Designing a minibinder against a Bacteroidales transcobalamin-like protein

The target was the transcobalamin-like C-terminal domain-containing protein from Bacteroidales.

Target sequence: MKLKIISLLTTSLLVLTLQAQEKVTVTINYGEEKLSQAFQVNWQEGMTAMLAVQSCANVTTHPVKDYIFVSTINGISTVAGKKAWYYTVNNESTHKLAFRYPVNPGDTVEWIYKKDVCSAIKQKQPCEK

Starting binder: SEAAEAAAEEIIEKAKEKGIDAEKFLKEYPGYFYNLYQLAKMNPEKFEENKKQFLEAIDEVYEEYKKEGLLEQ

Predicted structure:
Amino acid sequence: MKLKIISLLTTSLLVLTLQAQEKVTVTINYGEEKLSQAFQVNWQEGMTAMLAVQSCANVTTHPVKDYIFVSTINGISTVAGKKAWYYTVNNESTHKLAFRYPVNPGDTVEWIYKKDVCSAIKQKQPCEK
Amino acid sequence: SEAAEAAAEEIIEKAKEKGIDAEKFLKEYPGYFYNLYQLAKMNPEKFEENKKQFLEAIDEVYEEYKKEGLLEQ
């Protein structure tokens, strides 16, 4: 009985190492809400910045025309005009939507909960300067 | 995959029950369906969560289509 359990565990570990799975690092930066987390997720062809975070976190999304809005990651929700979720790939911001941004093996995807002064209800105009 | 195809059919059928034009719906939300298909392949647990969220969000899509006069009735 115990010998069979050990054999099953050894076989599972061996299968994982034999696959030589390519990885993407996903960092979730909650800002002031809690400590950041980092995950290694298995890369697969077609993976996007959106799919990467969906692979390792509880992500709430809403369908918006031509768009996927990320409203919540692990219980930390967008507050309209105050705080929102943003992402970078390899520390670079982009105009591409996360669900369209392809990632490659070895990339780091960071999802960041931060104050958006451009989205503040009464102060949207300052960021356009 | 069969799970992704079944989910897409379920979502389309729910949209049709609300009077949403299926062809227009597919055109306007193509990225969300693509993302759902990829989740079915990459993370089946997260696929099920995302499918449920999309089904629940159909009411929001209905309200948007109603405001724009895009319902089939």

All structures and binding outcomes here were predicted by computation, and none was measured.

Trial 1 introduced A57L, and predicted affinity decreased sharply. Ala57, in the binder's fourth helix, had rested against target Pro63. The variant could not be placed reliably on the target, perhaps because leucine needed more room than this spot offered.

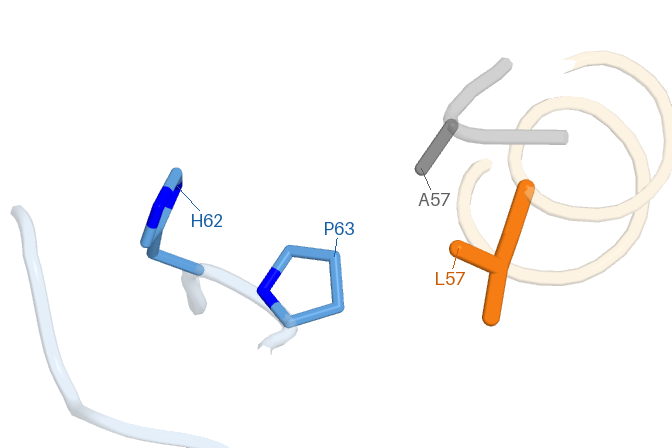
A57L near target His62 and Pro63, with the old side chain gray, the new one orange and target residues blue. Only one of the repeated predictions is pictured each time, with dashes for its possible hydrogen bonds; only those that persist from model to model count as bonds in the text.

Trial 2 combined E28S, Y32V, K41M and K46S, which were predicted to diminish binding greatly. Binder Glu28 had engaged target Lys65 and Asp66, Tyr32 had covered target Thr61 to Pro63, and Lys46 had hydrogen-bonded to target Ala57 and Asn58. No dependable complex emerged to show which change mattered.

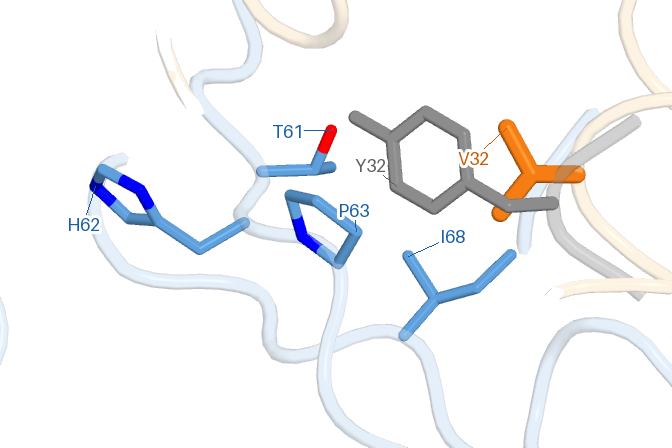
Y32V, overlaid on the earlier design's pose, near target Thr61, His62, Pro63 and Ile68.

With E28R, Y29H, N35E and Q53Y in trial 3, predicted affinity fell steeply, and the binding arrangement was uncertain. Arginine may have been repelled by target Lys65, while replacing binder Asn35 and Gln53 put their hydrogen bonds to target Gln54, Val59 and Thr61 at risk.

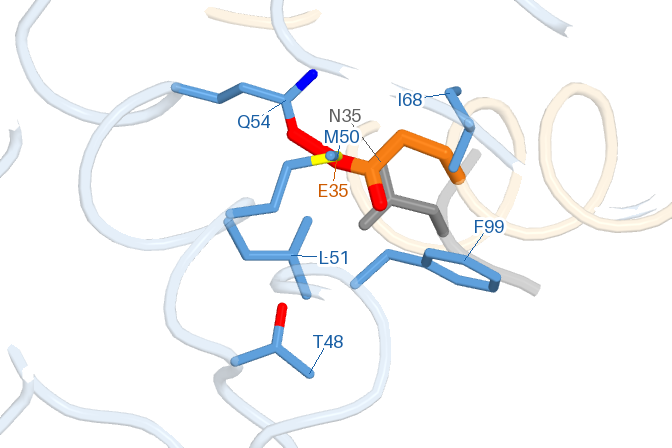
N35E near target Leu51, Gln54 and Ile68.

Trial 4 paired Y34F with N43V and was predicted to boost binding greatly. In the binder's third helix, Tyr34 had only grazed target Gly46, whereas Phe34 lay against target Phe99. In the following loop, Val43 exchanged asparagine's hydrogen bond to the backbone of target Ser55 for close packing against that residue, suggesting that a compact nonpolar group suited the spot. This became the working design.

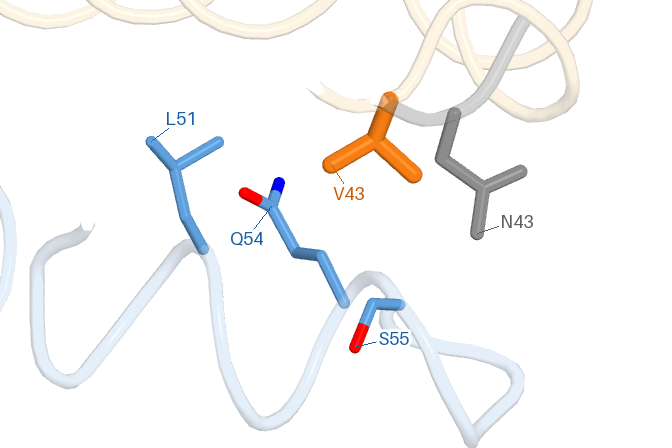
N43V near target Leu51, Gln54 and Ser55.

In trial 5, Y29N caused a large decrease in predicted affinity. The binder's loop tyrosine had spanned target Pro63, Val64 and Lys65, but asparagine reached only Pro63, and neighboring hydrogen bonds to target Asp66 and Thr61 disappeared. A small polar side chain probably made a poor cover for this surface.

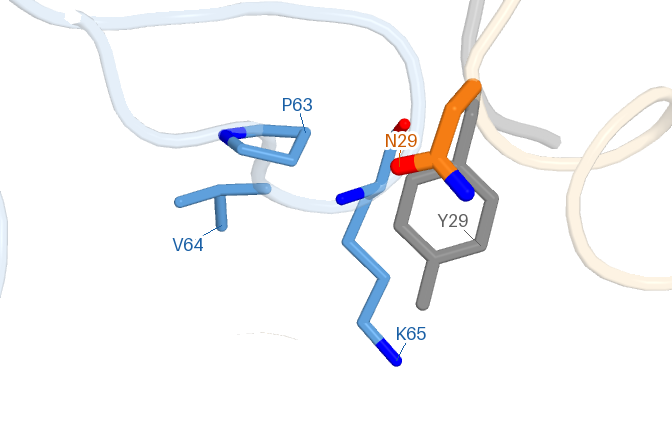
Y29N near target Pro63, Val64 and Lys65.

Trial 6, Y29K with N35E, was predicted to diminish binding severely. The complex was too uncertain to interpret, though lysine would have brought positive charge near target Lys65, and glutamate a charge beside the target's nonpolar Ile68.

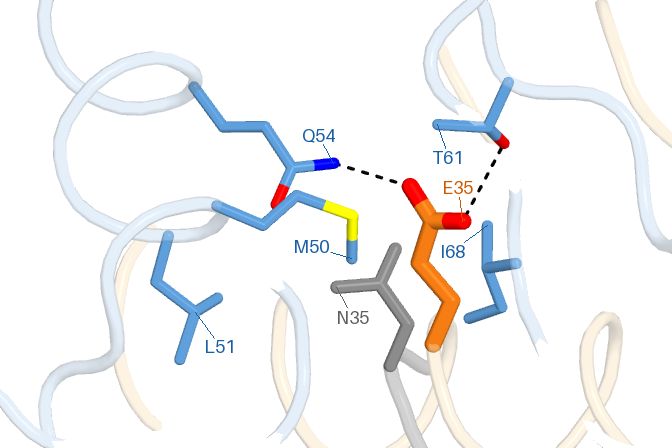
N35E near target Met50, Gln54 and Ile68.

Trial 7 made Y29K, N35Y, V43N and V61T, and predicted affinity decreased greatly. Binder Tyr35 kept asparagine's hydrogen bond to target Gln54 and extended its packing from target Ile68 to Met50, Leu51 and Phe99. However, Lys29 gave up target Pro63 and Val64, and Asn43 only skimmed target Ser55. Such losses may have outweighed the added contact.

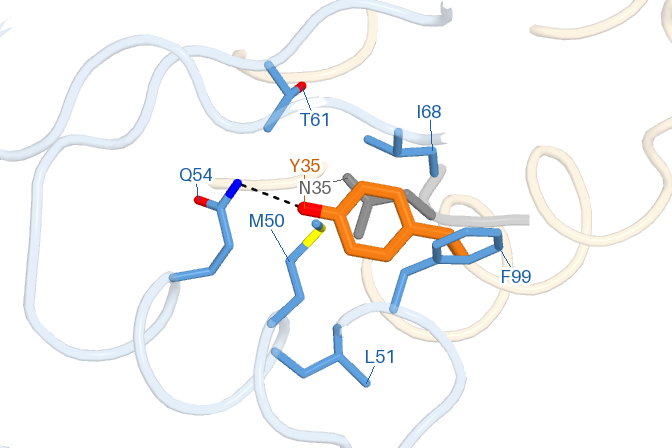
N35Y near target Met50, Leu51, Gln54, Ile68 and Phe99.

Q38S, M42L, V43S and E60L, in trial 8, lowered predicted affinity sharply. Binder Leu42 lacked methionine's contacts with target Gly46 and Met47, Ser43 had no stable partner, and Leu60 replaced a hydrogen bond to target His62 with packing. Thinner coverage around binder positions 42 and 43 was a plausible cause.

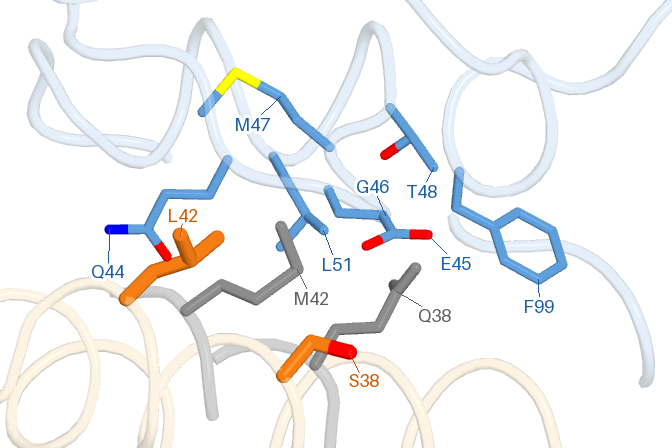
M42L and Q38S near target Gln44, Gly46, Met47 and Leu51.

Trial 9, Q38N, left predicted affinity essentially unchanged. The shorter amide still lay against target Leu51, so glutamine's extra length seemed unnecessary. The working design kept Gln38.

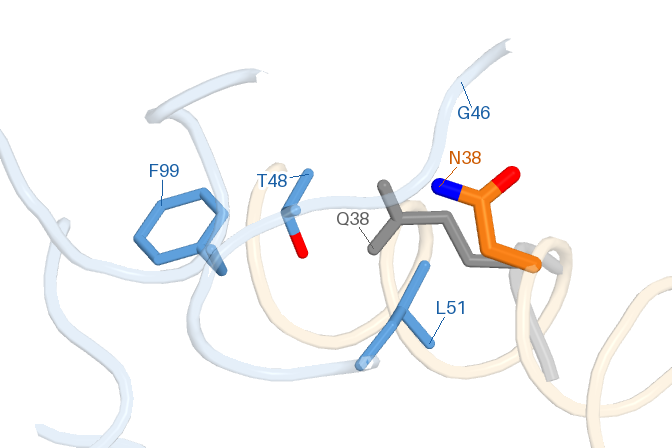
Q38N near target Gly46, Thr48 and Leu51.

Y65L, in trial 10, was predicted to diminish binding. Binder Tyr65 had only brushed target Lys65, and leucine made no lasting contact, so local packing explained little. The effect may have been indirect, since binder Tyr32 and Lys46 lost interactions with target Thr61 and Gln54, respectively.

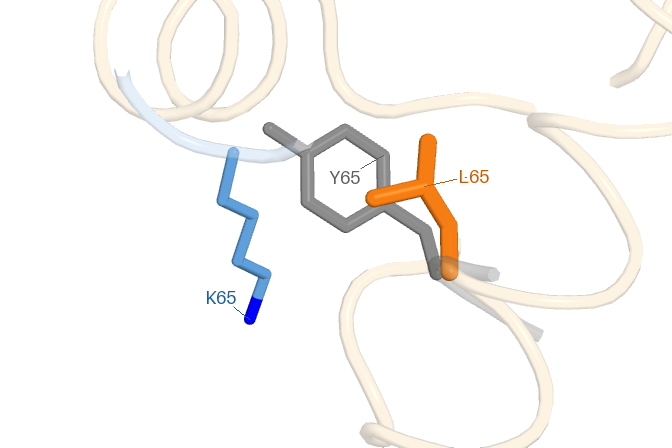
Y65L near target Lys65.

Trial 11 restored tyrosine with F34Y, and predicted affinity held steady. Either ring could lean on target Phe99. Because this variant differed from the start only by N43V, it pointed to valine as the main source of the gain in trial 4. The working design retained Phe34.

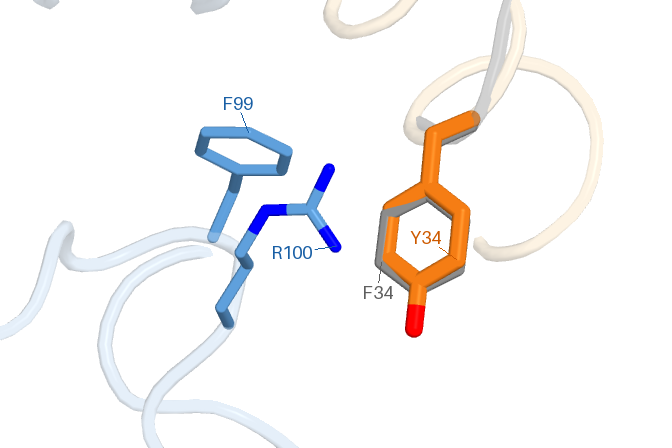
F34Y near target Phe99 and Arg100.

In trial 12, G31I made no appreciable difference to predicted binding and was not kept. Glycine had scarcely reached the target, while isoleucine met target Asp66, Tyr67, Ile68 and Phe99. More contact did not by itself make a better design.

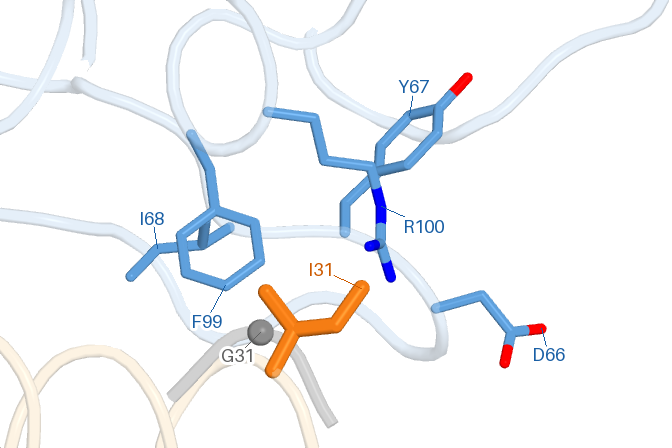
G31I near target Asp66, Tyr67, Ile68 and Phe99.

Trial 13 joined Y29V and M42V, with predicted affinity about the same. Binder Val29 held target Pro63, and Val42 held target Gly46, Met47 and Leu51. The hydrogen bonds lost in trial 5 were lost again, so their absence alone could not explain that result. Valine's nonpolar character, or new hydrogen bonds to the backbone of target Lys65 and Phe99, may have compensated. Neither substitution was carried forward.

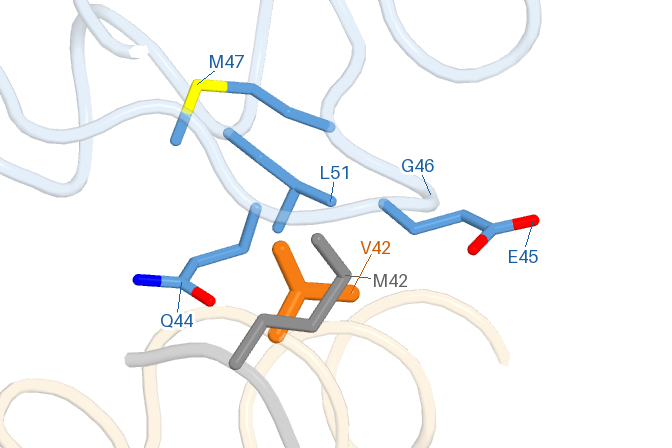
M42V near target Gly46, Met47 and Leu51.

P30S, G31L, L39Q and K46H, in trial 14, were predicted to diminish binding greatly. Binder Leu31 reached target Asp66 and Phe99, but Ser30 let go of target Asp66, Gln39 lost target Leu51, and His46 lacked lysine's hydrogen bonds to the backbone of target Gln54 and Ala57. Any of these losses could have contributed.

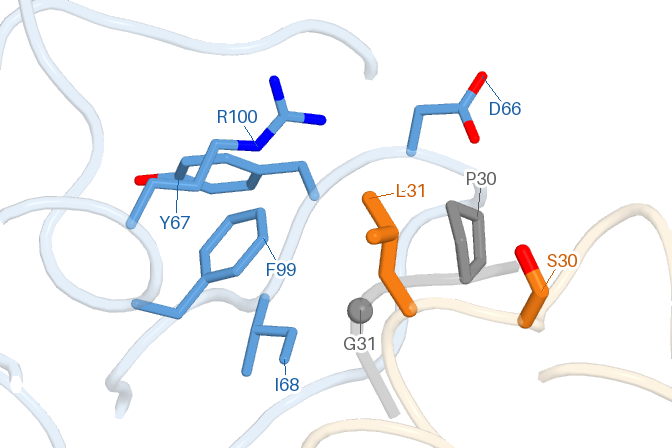
G31L and P30S near target Asp66, Tyr67 and Phe99.

Trial 15 introduced Y32N, and predicted affinity increased. Asparagine stayed against target Pro63 and Ile68 while giving up tyrosine's contact with target His62 and its hydrogen bonds to target Thr61. The contacts did not explain the gain, although the bulky ring may have fitted awkwardly. Asn32 entered the working design.

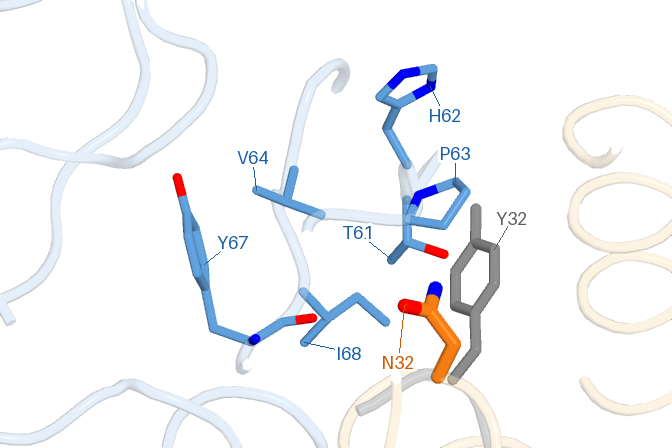
Y32N near target Thr61, His62, Pro63 and Ile68.

With F34Y, K41R, M42L and V43N in trial 16, predicted affinity dropped steeply. Binder Arg41 gained hydrogen bonds to target Gln44 and Glu45, and Asn43 bonded to the backbone of target Ser55. Meanwhile Tyr34 left target Phe99, and Leu42 again missed target Gly46 and Met47. The new polar contacts apparently could not replace the lost packing.

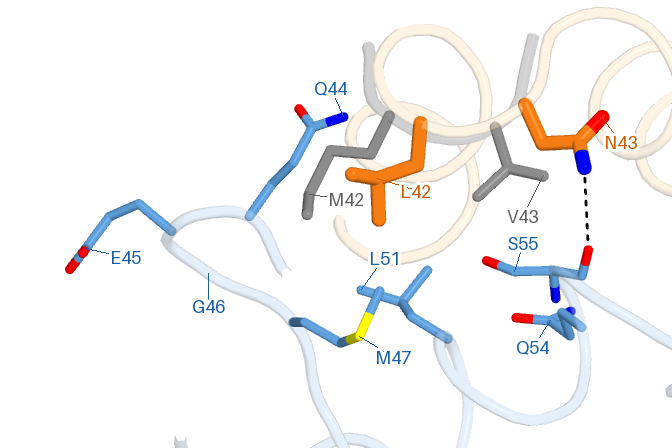
M42L and V43N near target Gln44, Met47, Leu51 and Ser55.

Trial 17 combined N32I, F34Y, N35Y and M42I and was predicted to boost binding. Binder Tyr35 reached beyond target Ile68 to Met50 and Phe99 and hydrogen-bonded to target Gln54 and Thr61, its ring and hydroxyl seemingly suiting this mixed surface. Ile32 stayed on target Pro63, Tyr34 added target Arg100, and Ile42 preserved methionine's contacts. The substitutions entered the working design together, and none could be credited alone.

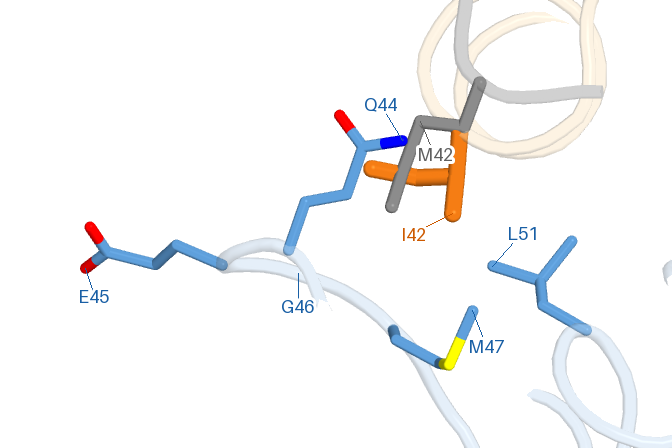
M42I near target Gln44, Gly46, Met47 and Leu51.

In trial 18, G31W, K41T, I42Y and V61W decreased predicted affinity greatly. Both tryptophans reached target Pro63, but binder Tyr42 lost target Met47 and the backbone hydrogen bond to target Gln44, and binder Leu39 came away from target Leu51. The large rings may have wedged existing contacts apart.

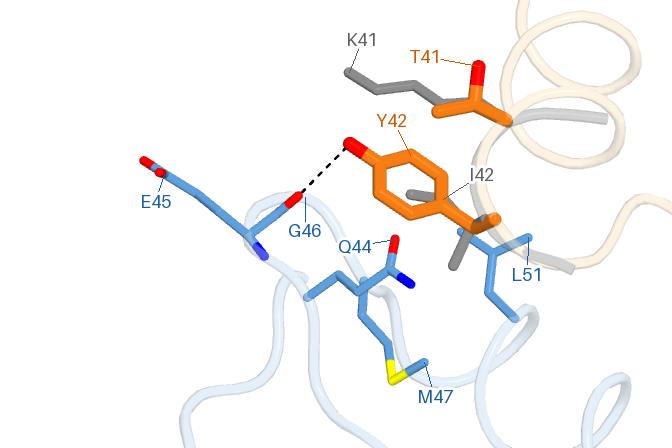
I42Y and K41T near target Gln44, Glu45, Met47 and Leu51.

The best design came from trial 17 and differed from the start by Y32I, N35Y, M42I and N43V. Its predicted affinity was far higher, and its interface was modelled with confidence.

Final binder: SEAAEAAAEEIIEKAKEKGIDAEKFLKEYPGIFYYLYQLAKIVPEKFEENKKQFLEAIDEVYEEYKKEGLLEQ

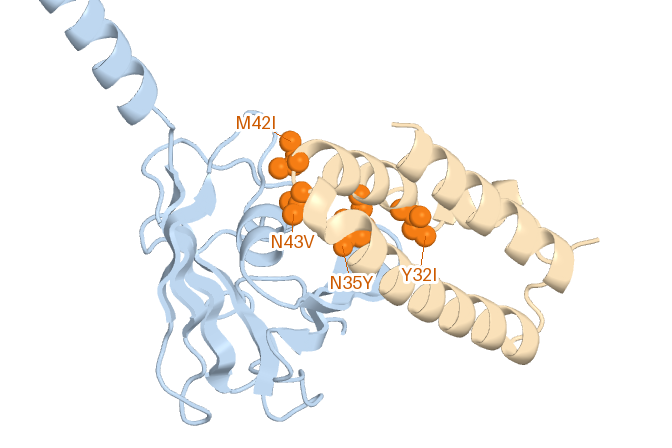
The final complex, with the target pale blue, the binder pale orange and side chains that differ from the start as orange spheres.

Overall, the predictions favored nonpolar coverage of target Met47, Leu51 and Ser55 by binder positions 39, 42 and 43. Valine at 43 had the clearest support, alongside leucine at 39 and isoleucine or methionine at 42, where valine was also tolerated in one pairing. Near target Phe99, they accepted phenylalanine or tyrosine at binder position 34 and favored tyrosine at 35 as part of a combination. Around target Pro63, they favored tyrosine or possibly valine at binder position 29, asparagine or isoleucine at 32, and a small alanine at 57. Binder Glu28 supplied a salt bridge to target Lys65, while binder Lys46 and Gln53 hydrogen-bonded to the target's backbone.

The clearest things to avoid in the binder were asparagine at 29 and leucine at 57 or 65. Lysine at 29, glutamate at 35, leucine or tyrosine at 42, and added tryptophans appeared only in combinations with much lower predicted affinity, so the case against each was less certain.